Researcher: The target is a cyanobacterial thioredoxin, a small redox protein. Where does the minibinder sit on it?

Modeller: Across an exposed tryptophan, a short helix and the loop that follows it. Every structure and outcome here is a computed prediction, with no experimental check.

Researcher: The target sequence is: MVLLVNDRTFNQEVLQSPVPVLVNFEAPWCGLCRIIHPLLLQFQAQCDGEVKLVRINADDNFKLANTYRLKSLPTLILIENGAVKQRLEGFRGRDDLNSALAEIRNSYTKFAKSYTTSEAASVRK

The starting binder is: MTWEEFKKLLKEKGVDISPEEEELAKKVFDLVLLFVRMGLSYEKAVEVASGKDEELGKILEEFLKGIPDDIEENYVMLLFSFFMKIYLENN

Here is the predicted structure of the unmutated complex.
């Protein structure tokens, strides 16, 4: 289950987080948002607490969506120490997201440090 | 309610429409006015945006054909659903 965040909890859950936070801006009418949800759950499990995943309903929290200048949904924003580090947007499907999540995992977790060299060798095959 | 009155309402809610986005926002506001005149609730508008109403969905599809290709449809849908919510809460 991915933690639901809103205007009132954003500072505590995202900006003050001791670990990087991947913020998923979504909406209930967004089909692609629903399609990617299982991949986000898998990513959360793989990070084992080294990257925190949260979701924000952009319909109910449009001020946050406007603040972060969303131009599409879903949009994922990686925030570390209260600062935007990376934006992932314009996804067309699950394959695009898998690649982007792998890059985040490789860049921001202990698991990534251990696997980066091995994973690159495997891709060549 | 006019576009200028609505834009002022958005600013009061902490949402500032940039000059670059104003043309799109005006078009979305016109769509909101159409749906409100048809008697649609916010919940129904969300259903239409979700593709759960074939007839009303066709109106939305025709609207989207008039939007520049470089603008993501999901962003247009976000504006529409948000504008519907704000308009209906204040009317």
């Amino acid at each position: 289950m991915v933690l639901l965040v809103n205007d009132r909890t954003f500072n505590q859950e995202v900006l003050q987080s001791p670990v990087p936070v991947l913020v998923n801006f979504e909406a209930p009418w967004c089909g692609l948002c629903r399609i990617i949800h299982p991949l986000l759950l898998q990513f959360q499990a793989q990070c084992d607490g080294e990257v925190k995943l949260v979701r924000i309903n952009a319909d109910d929290n449009f001020k946050l969506a406007n603040t972060y200048r969303l131009k599409s949904l879903p949009t994922l924003i990686l925030i570390e120490n209260g600062a935007v580090k990376q934006r992932l947007e314009g996804f067309r499907g699950r394959d695009d997201l898998n690649s982007a999540l792998a890059e985040i995992r490789n860049s921001y977790t202990k698991f990534a440090k251990s696997y980066t060299t091995s994973e690159a060798a495997s891709v060549r095959k | 309610m006019t576009w200028e009155e609505f834009k002022k309402l958005l600013k009061e809610k902490g949402v500032d429409i940039s000059p670059e986005e104003e043309e799109l926002a005006k078009k979305v506001f016109d769509l909101v006015l159409l749906f409100v005149r048809m008697g649609l609730s916010y919940e129904k508008a969300v259903e239409v945006a979700s593709g759960k109403d074939e007839e009303l969905g066709k109106i939305l599809e025709e609207f989207l054909k008039g939007i520049p290709d470089d603008i993501e449809e999901n962003y247009v849908m976000l504006l529409f659903s948000f504008f519907m919510k704000i308009y209906l809460e204040n009317n």

How do they meet?

Modeller: The binder's helix 5 lies across target Trp29, Phe62 and the loop from Leu70 to Leu73. Helix 3 also touches Trp29, and binder Glu21 pairs with target Lys71. Each step makes swaps in the binder and is compared with the parent sequence, the best design so far.

Researcher: What comes of glutamate in place of Lys13, aspartate in place of Glu21, phenylalanine in place of Tyr75 and methionine in place of Phe82?

Modeller: The modelled interface improves, and this becomes the parent sequence. Position 13, in helix 1, still only grazes target Lys63, and Asp21, in helix 2, keeps the salt bridge to Lys71. In helix 5, Phe75 retains target Leu70 and Lys71, and Met82 retains Phe62. Nearby, binder Glu20 gains a salt bridge to Lys71, Leu78 shifts from Phe62 to Leu70, and Lys85 replaces Leu79 against Phe62. No single swap can take the credit.

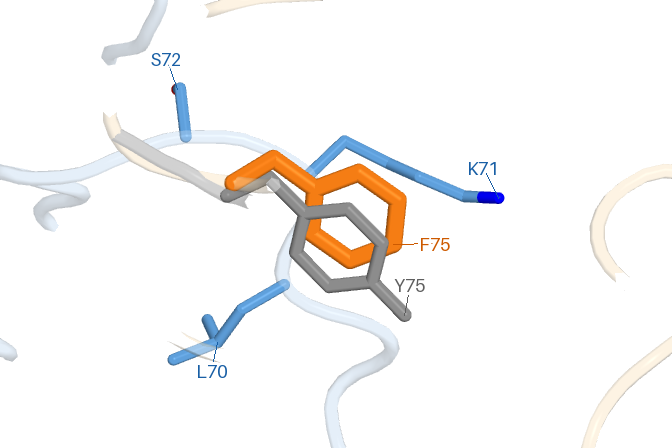
Phenylalanine in place of Tyr75 beside target Leu70, Lys71 and Ser72, with the old side chain gray, the new orange and the target blue. In every panel, a dashed line is a polar contact in that particular model; a bond that most other predictions lack is treated as absent in the text.

Researcher: And tyrosine in place of Glu20, in helix 2?

Modeller: That is expected to reduce affinity. Tyrosine hydrogen-bonds to target Asn66, but both Glu20's and Asp21's salt bridges to Lys71 disappear. The new bond probably cannot repay losing that charge pairing altogether.

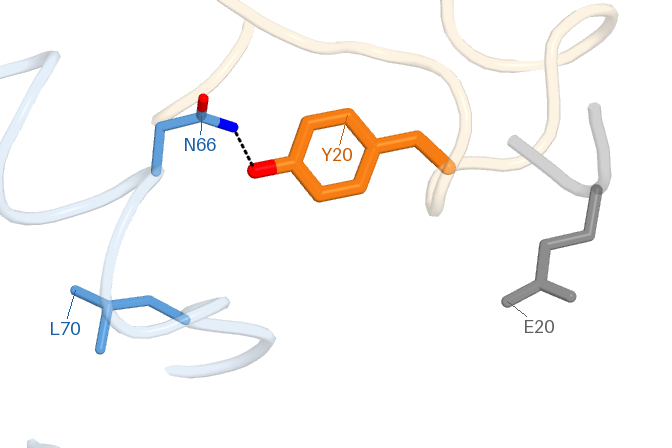
Tyrosine in place of Glu20 near target Asn66 and Leu70, with the old binder overlaid on the new pose.

Researcher: Suppose we put lysine in place of Glu13, phenylalanine in place of Tyr42, glutamine in place of Asn74 and histidine in place of Leu78.

Modeller: The design underperforms badly in silico and has no reliable placement. Position 13 and helix 3's Tyr42 are marginal contacts in the parent sequence, whereas Asn74 and Leu78, in helix 5, both press on target Trp29. A polar histidine may fit poorly in leucine's hydrophobic niche, though the other swaps could contribute.

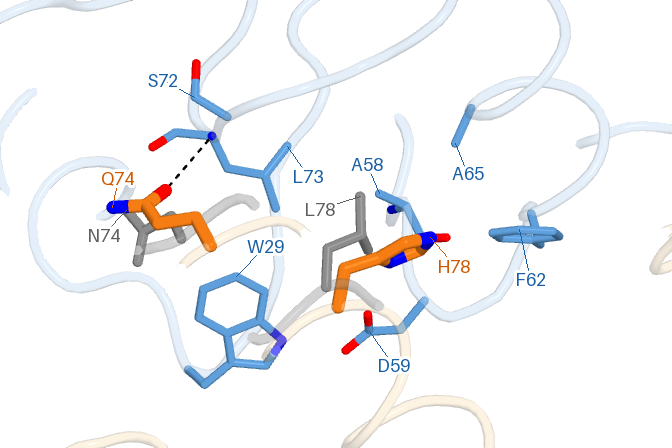
Histidine in place of Leu78 and glutamine in place of Asn74, with target residues including Trp29, Ala58 and Leu73.

Researcher: What about glutamine in place of Asn74 alone?

Modeller: It is a poorer predicted binder. Glutamine keeps target Trp29 and the hydrogen bond to Leu73's backbone, but packs against Ser72 instead of Leu73. Despite new contacts elsewhere, binder Glu20 loses Lys71 and Leu78 loses Ala58. The extra methylene seems to disturb a close fit.

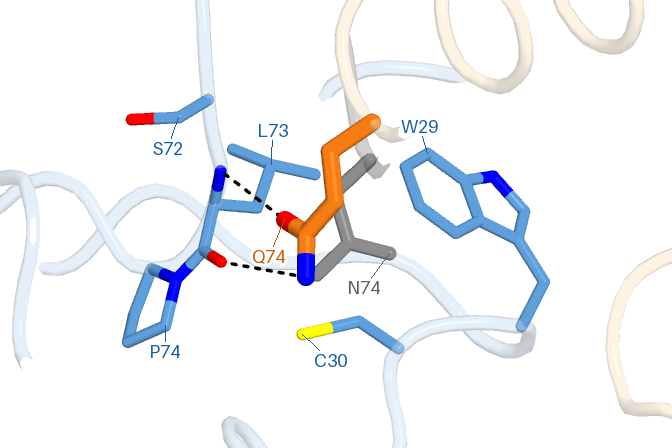
Glutamine in place of Asn74 near target Trp29, Ser72 and Leu73.

Researcher: How about serine in place of Glu72, in a loop, with aspartate in place of Phe75?

Modeller: The pair is predicted to be severely damaging, leaving the binder's position uncertain. In the parent sequence, Glu72 rests on target Ser72, and Phe75 covers target Leu70 and Lys71. Putting a small charged group against that leucine is a plausible cause, but it isn't isolated.

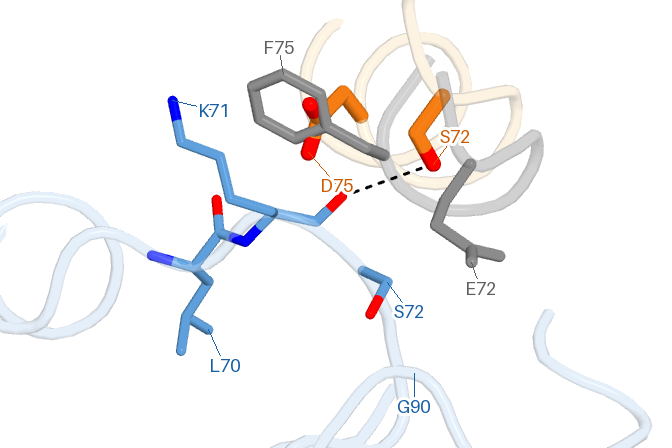
Aspartate in place of Phe75 and serine in place of Glu72, near target Leu70, Lys71 and Ser72.

Researcher: And aspartate in place of Glu20, with proline in place of Ala49 in helix 3?

Modeller: These are predicted to be tolerated, with no gain, so the parent sequence stays. The shorter acid no longer reaches target Lys71, and proline loses alanine's faint touch on Trp29. Binder Asp21 keeps its salt bridge and Lys85 gains a hydrogen bond to target Asp59's backbone, which may compensate.

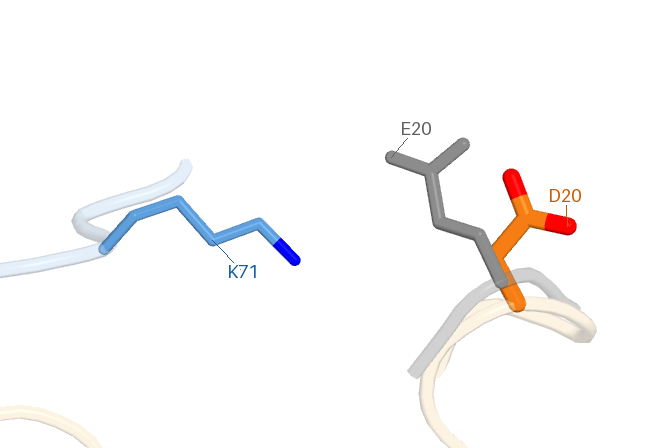
Aspartate in place of Glu20, shown with target Lys71.

Researcher: What happens with isoleucine in place of Val15, in a loop, and arginine in place of Met82?

Modeller: The modelled interface deteriorates. Both still touch target Phe62, but position 15 loses Asn66, while binder Leu78 lets go of Leu70 and Lys85 of Phe62. Extra bulk or charge may unsettle this patch; either swap could be responsible.

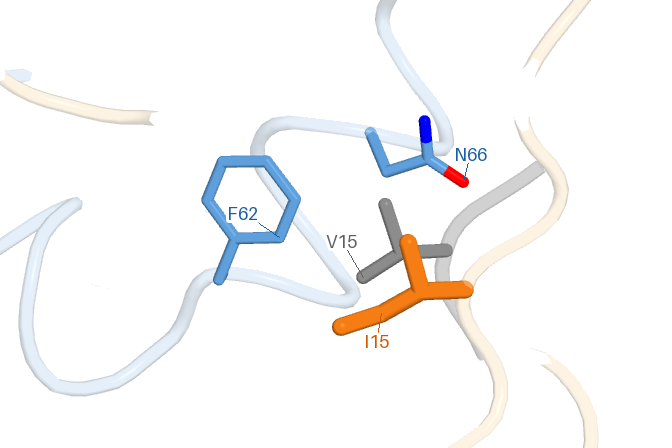
Isoleucine in place of Val15 beside target Phe62 and Asn66.

Researcher: And glutamine in place of Phe75?

Modeller: That underperforms in silico. Glutamine keeps target Lys71 but loses Leu70, and binder Leu78 loses Ala58. A new hydrogen bond from binder Gly14's backbone to Asn66 doesn't rescue it. The ring probably covers the leucine in a way a flexible amide cannot.

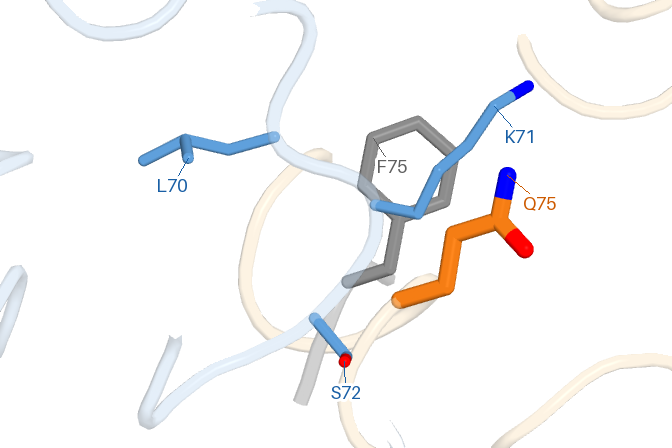
Glutamine in place of Phe75 near target Leu70, Lys71 and Ser72.

Researcher: What about tyrosine in place of Gly14, in a loop, and tryptophan in place of Ser50, in helix 3?

Modeller: This is a far poorer predicted binder, with no trustworthy docking. In the parent sequence, Gly14 skims target Lys63 and Asn66, and Ser50 sits against Trp29. Large rings may not fit there, or the loop may need glycine's flexibility.

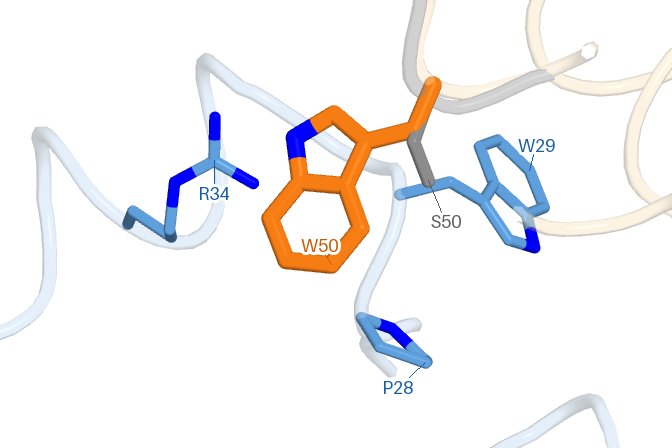
Tryptophan in place of Ser50 near target Pro28, Trp29 and Arg34.

Researcher: Take lysine in place of Glu13, tyrosine in place of Phe75, alanine in place of Ser81 and glutamine in place of Met82.

Modeller: Expected affinity is about unchanged, and the swaps aren't kept. Lys13 remains peripheral. Tyr75 preserves the ring's packing and adds a hydrogen bond to target Lys71, though binder Glu20 loses its salt bridge. Ala81, in helix 5, trades a hydrogen bond to target Asp59 for contact with Trp29. Gln82 keeps Phe62 and bonds to Ala58's backbone. Gains and losses appear to cancel.

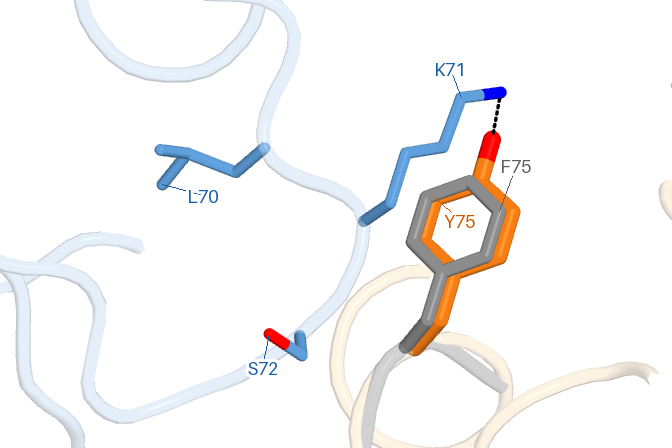
Tyrosine in place of Phe75 near target Leu70, Lys71 and Ser72.

Researcher: How does aspartate in place of Glu20 fare with glutamine in place of Asn74?

Modeller: The combination is predicted to be damaging. Asp20 again misses target Lys71. Gln74 keeps Trp29 and the backbone hydrogen bond but loses its packing on Leu73, and binder Glu72 leaves target Ser72. Since glutamine also underperforms alone, it is the likelier cause.

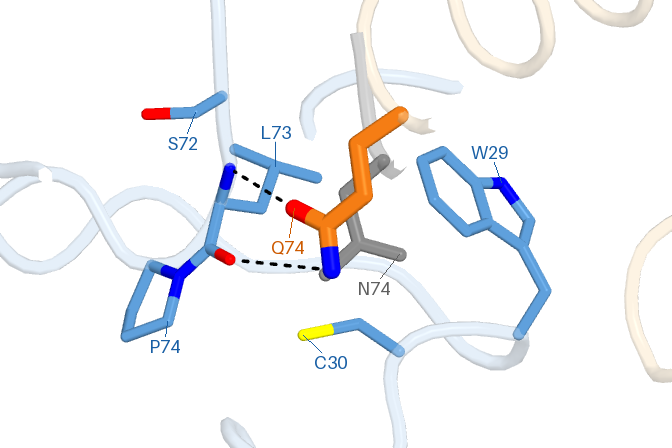
Glutamine in place of Asn74, with target Trp29, Ser72 and Leu73.

Researcher: And aspartate in place of Glu13, threonine in place of Asp21, serine in place of Ala49 and methionine in place of Phe75?

Modeller: The modelled interface deteriorates sharply, and no dependable arrangement emerges. Positions 13 and 49 contribute little contact in the parent sequence, but Asp21 and Phe75 both engage target Lys71. Removing the charge and the ring together may undo that anchor, though the swaps can't be separated.

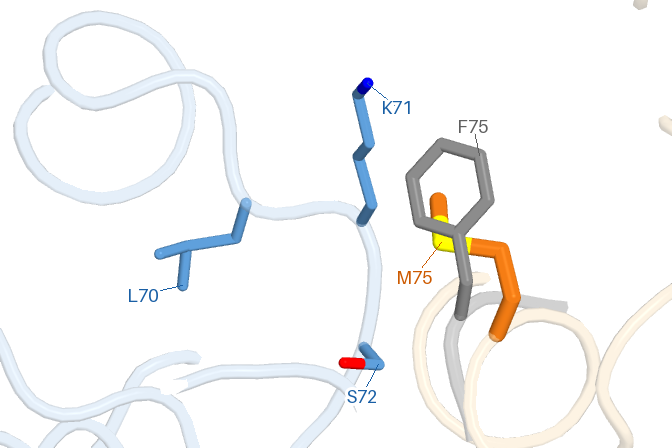
Methionine in place of Phe75 near target Leu70, Lys71 and Ser72.

Researcher: What about tyrosine in place of Met77, in helix 5?

Modeller: It is predicted to be tolerated, without displacing the parent sequence. Tyrosine lies against target Trp29 as methionine does, so an aromatic ring apparently adds nothing here.

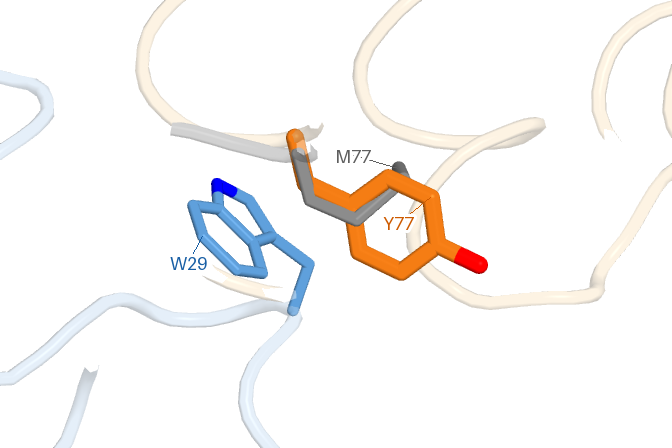
Tyrosine in place of Met77 beside target Trp29.

Researcher: And aspartate in place of Glu72, with isoleucine in place of Met77?

Modeller: Together they are expected to enhance affinity, and both enter the parent sequence. Asp72 still meets target Ser72, and Ile77 still meets Trp29. Binder Leu78 gives up target Leu70 and gains Asp59 and Leu73. The more compact side chains may let helix 5 settle better, but their separate shares are unknown.

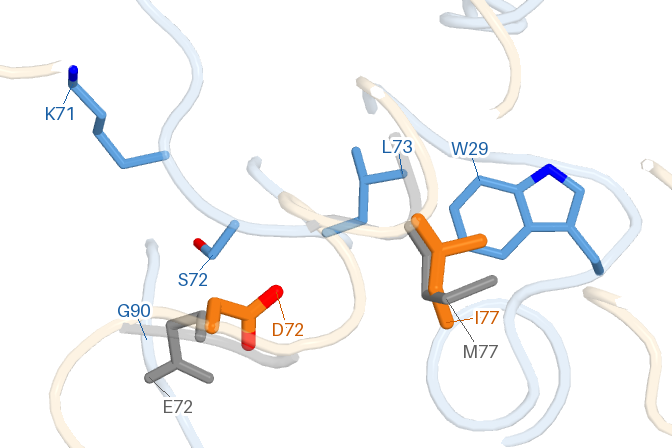
Aspartate in place of Glu72 and isoleucine in place of Met77, near target Trp29, Ser72 and Leu73.

Researcher: Consider phenylalanine in place of Glu20, serine in place of Ala49, glutamate in place of Asp72 and phenylalanine in place of Leu78.

Modeller: This is predicted to be highly damaging, and the binder has no convincing placement. The swaps remove an acid that pairs with target Lys71 and alter contacts with Trp29 and Ser72. They also put a rigid ring where leucine nestles among target Trp29, Ala58, Asp59 and Leu73. Crowding there is one possible explanation.

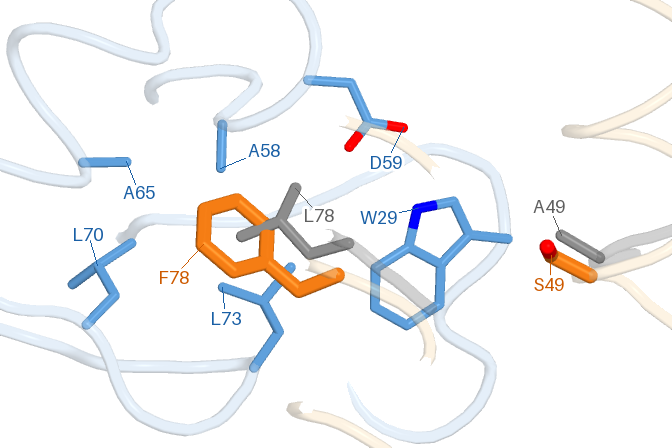
Phenylalanine in place of Leu78 and serine in place of Ala49, with target residues including Trp29, Ala58 and Leu73.

Researcher: How about isoleucine in place of Ala49?

Modeller: It outperforms the parent sequence in silico and replaces it. Both residues touch target Trp29, and no new partners appear. The larger hydrophobic side chain probably covers more of the indole ring.

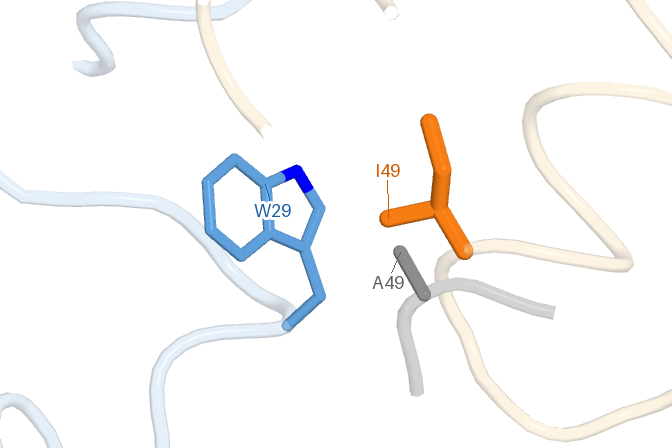
Isoleucine in place of Ala49 beside target Trp29.

Researcher: And asparagine in place of Leu40, in a loop?

Modeller: Predicted affinity hardly moves, and the swap isn't kept. Neither residue makes lasting contact with the target, which likely explains the indifference.

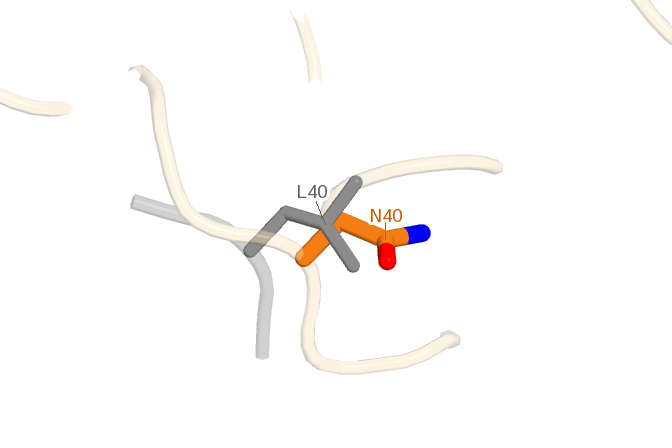
Asparagine in place of Leu40, with no target residue near enough to draw.

Researcher: What about alanine in place of Glu89, late in helix 5?

Modeller: That is predicted to be neutral, so the parent sequence stands. Neither side chain engages the target consistently, so the lost charge seems to matter little.

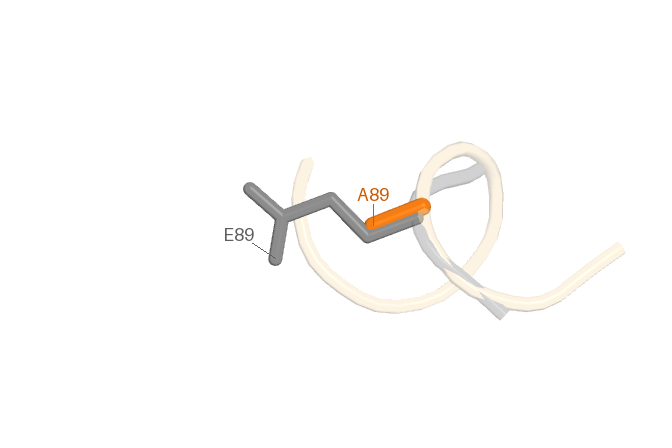
Alanine in place of Glu89, with no target residue within drawing range.

Researcher: Which design is best overall?

Modeller: The one carrying Glu13, Asp21, Ile49, Asp72, Phe75, Ile77 and Met82. It is a far better predicted binder than the start, with a confidently modelled interface.

Its sequence is: MTWEEFKKLLKEEGVDISPEDEELAKKVFDLVLLFVRMGLSYEKAVEVISGKDEELGKILEEFLKGIPDDIDENFVILLFSMFMKIYLENN

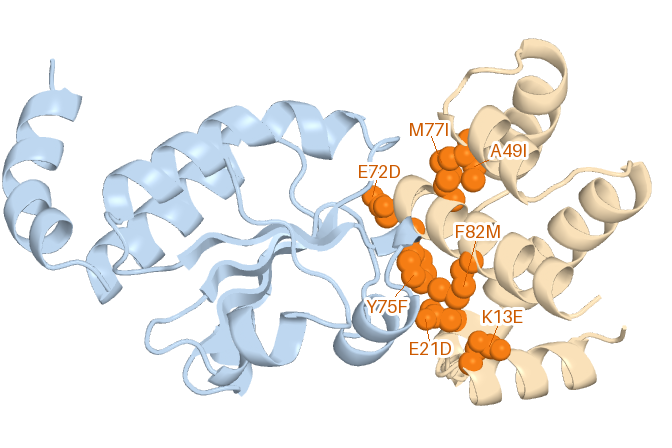
The whole final complex, with the target pale blue, the binder pale orange and side chains that differ from the start as orange spheres.

Researcher: What does this target want from a binder?

Modeller: The predictions favor hydrophobic cover for target Trp29, supplied by binder Ile49, Ile77 and Leu78. They favor asparagine at binder position 74, packing against target Leu73 and bonding to its backbone, with Asp72 alongside. At position 75 they favor an aromatic ring, phenylalanine or tyrosine, over target Leu70 and Lys71. That lysine also wants an acidic partner, here Asp21 with Glu20 as seemingly less essential support. Binder Val15, Met82 and Lys85 cover target Phe62, and Ser81 bonds to Asp59.

They argue against lengthening Asn74 to glutamine, replacing the ring at 75 with a polar side chain, or losing both salt bridges to target Lys71. Rings at binder positions 14, 50 and 78 are also suspect, although those appear only alongside other swaps.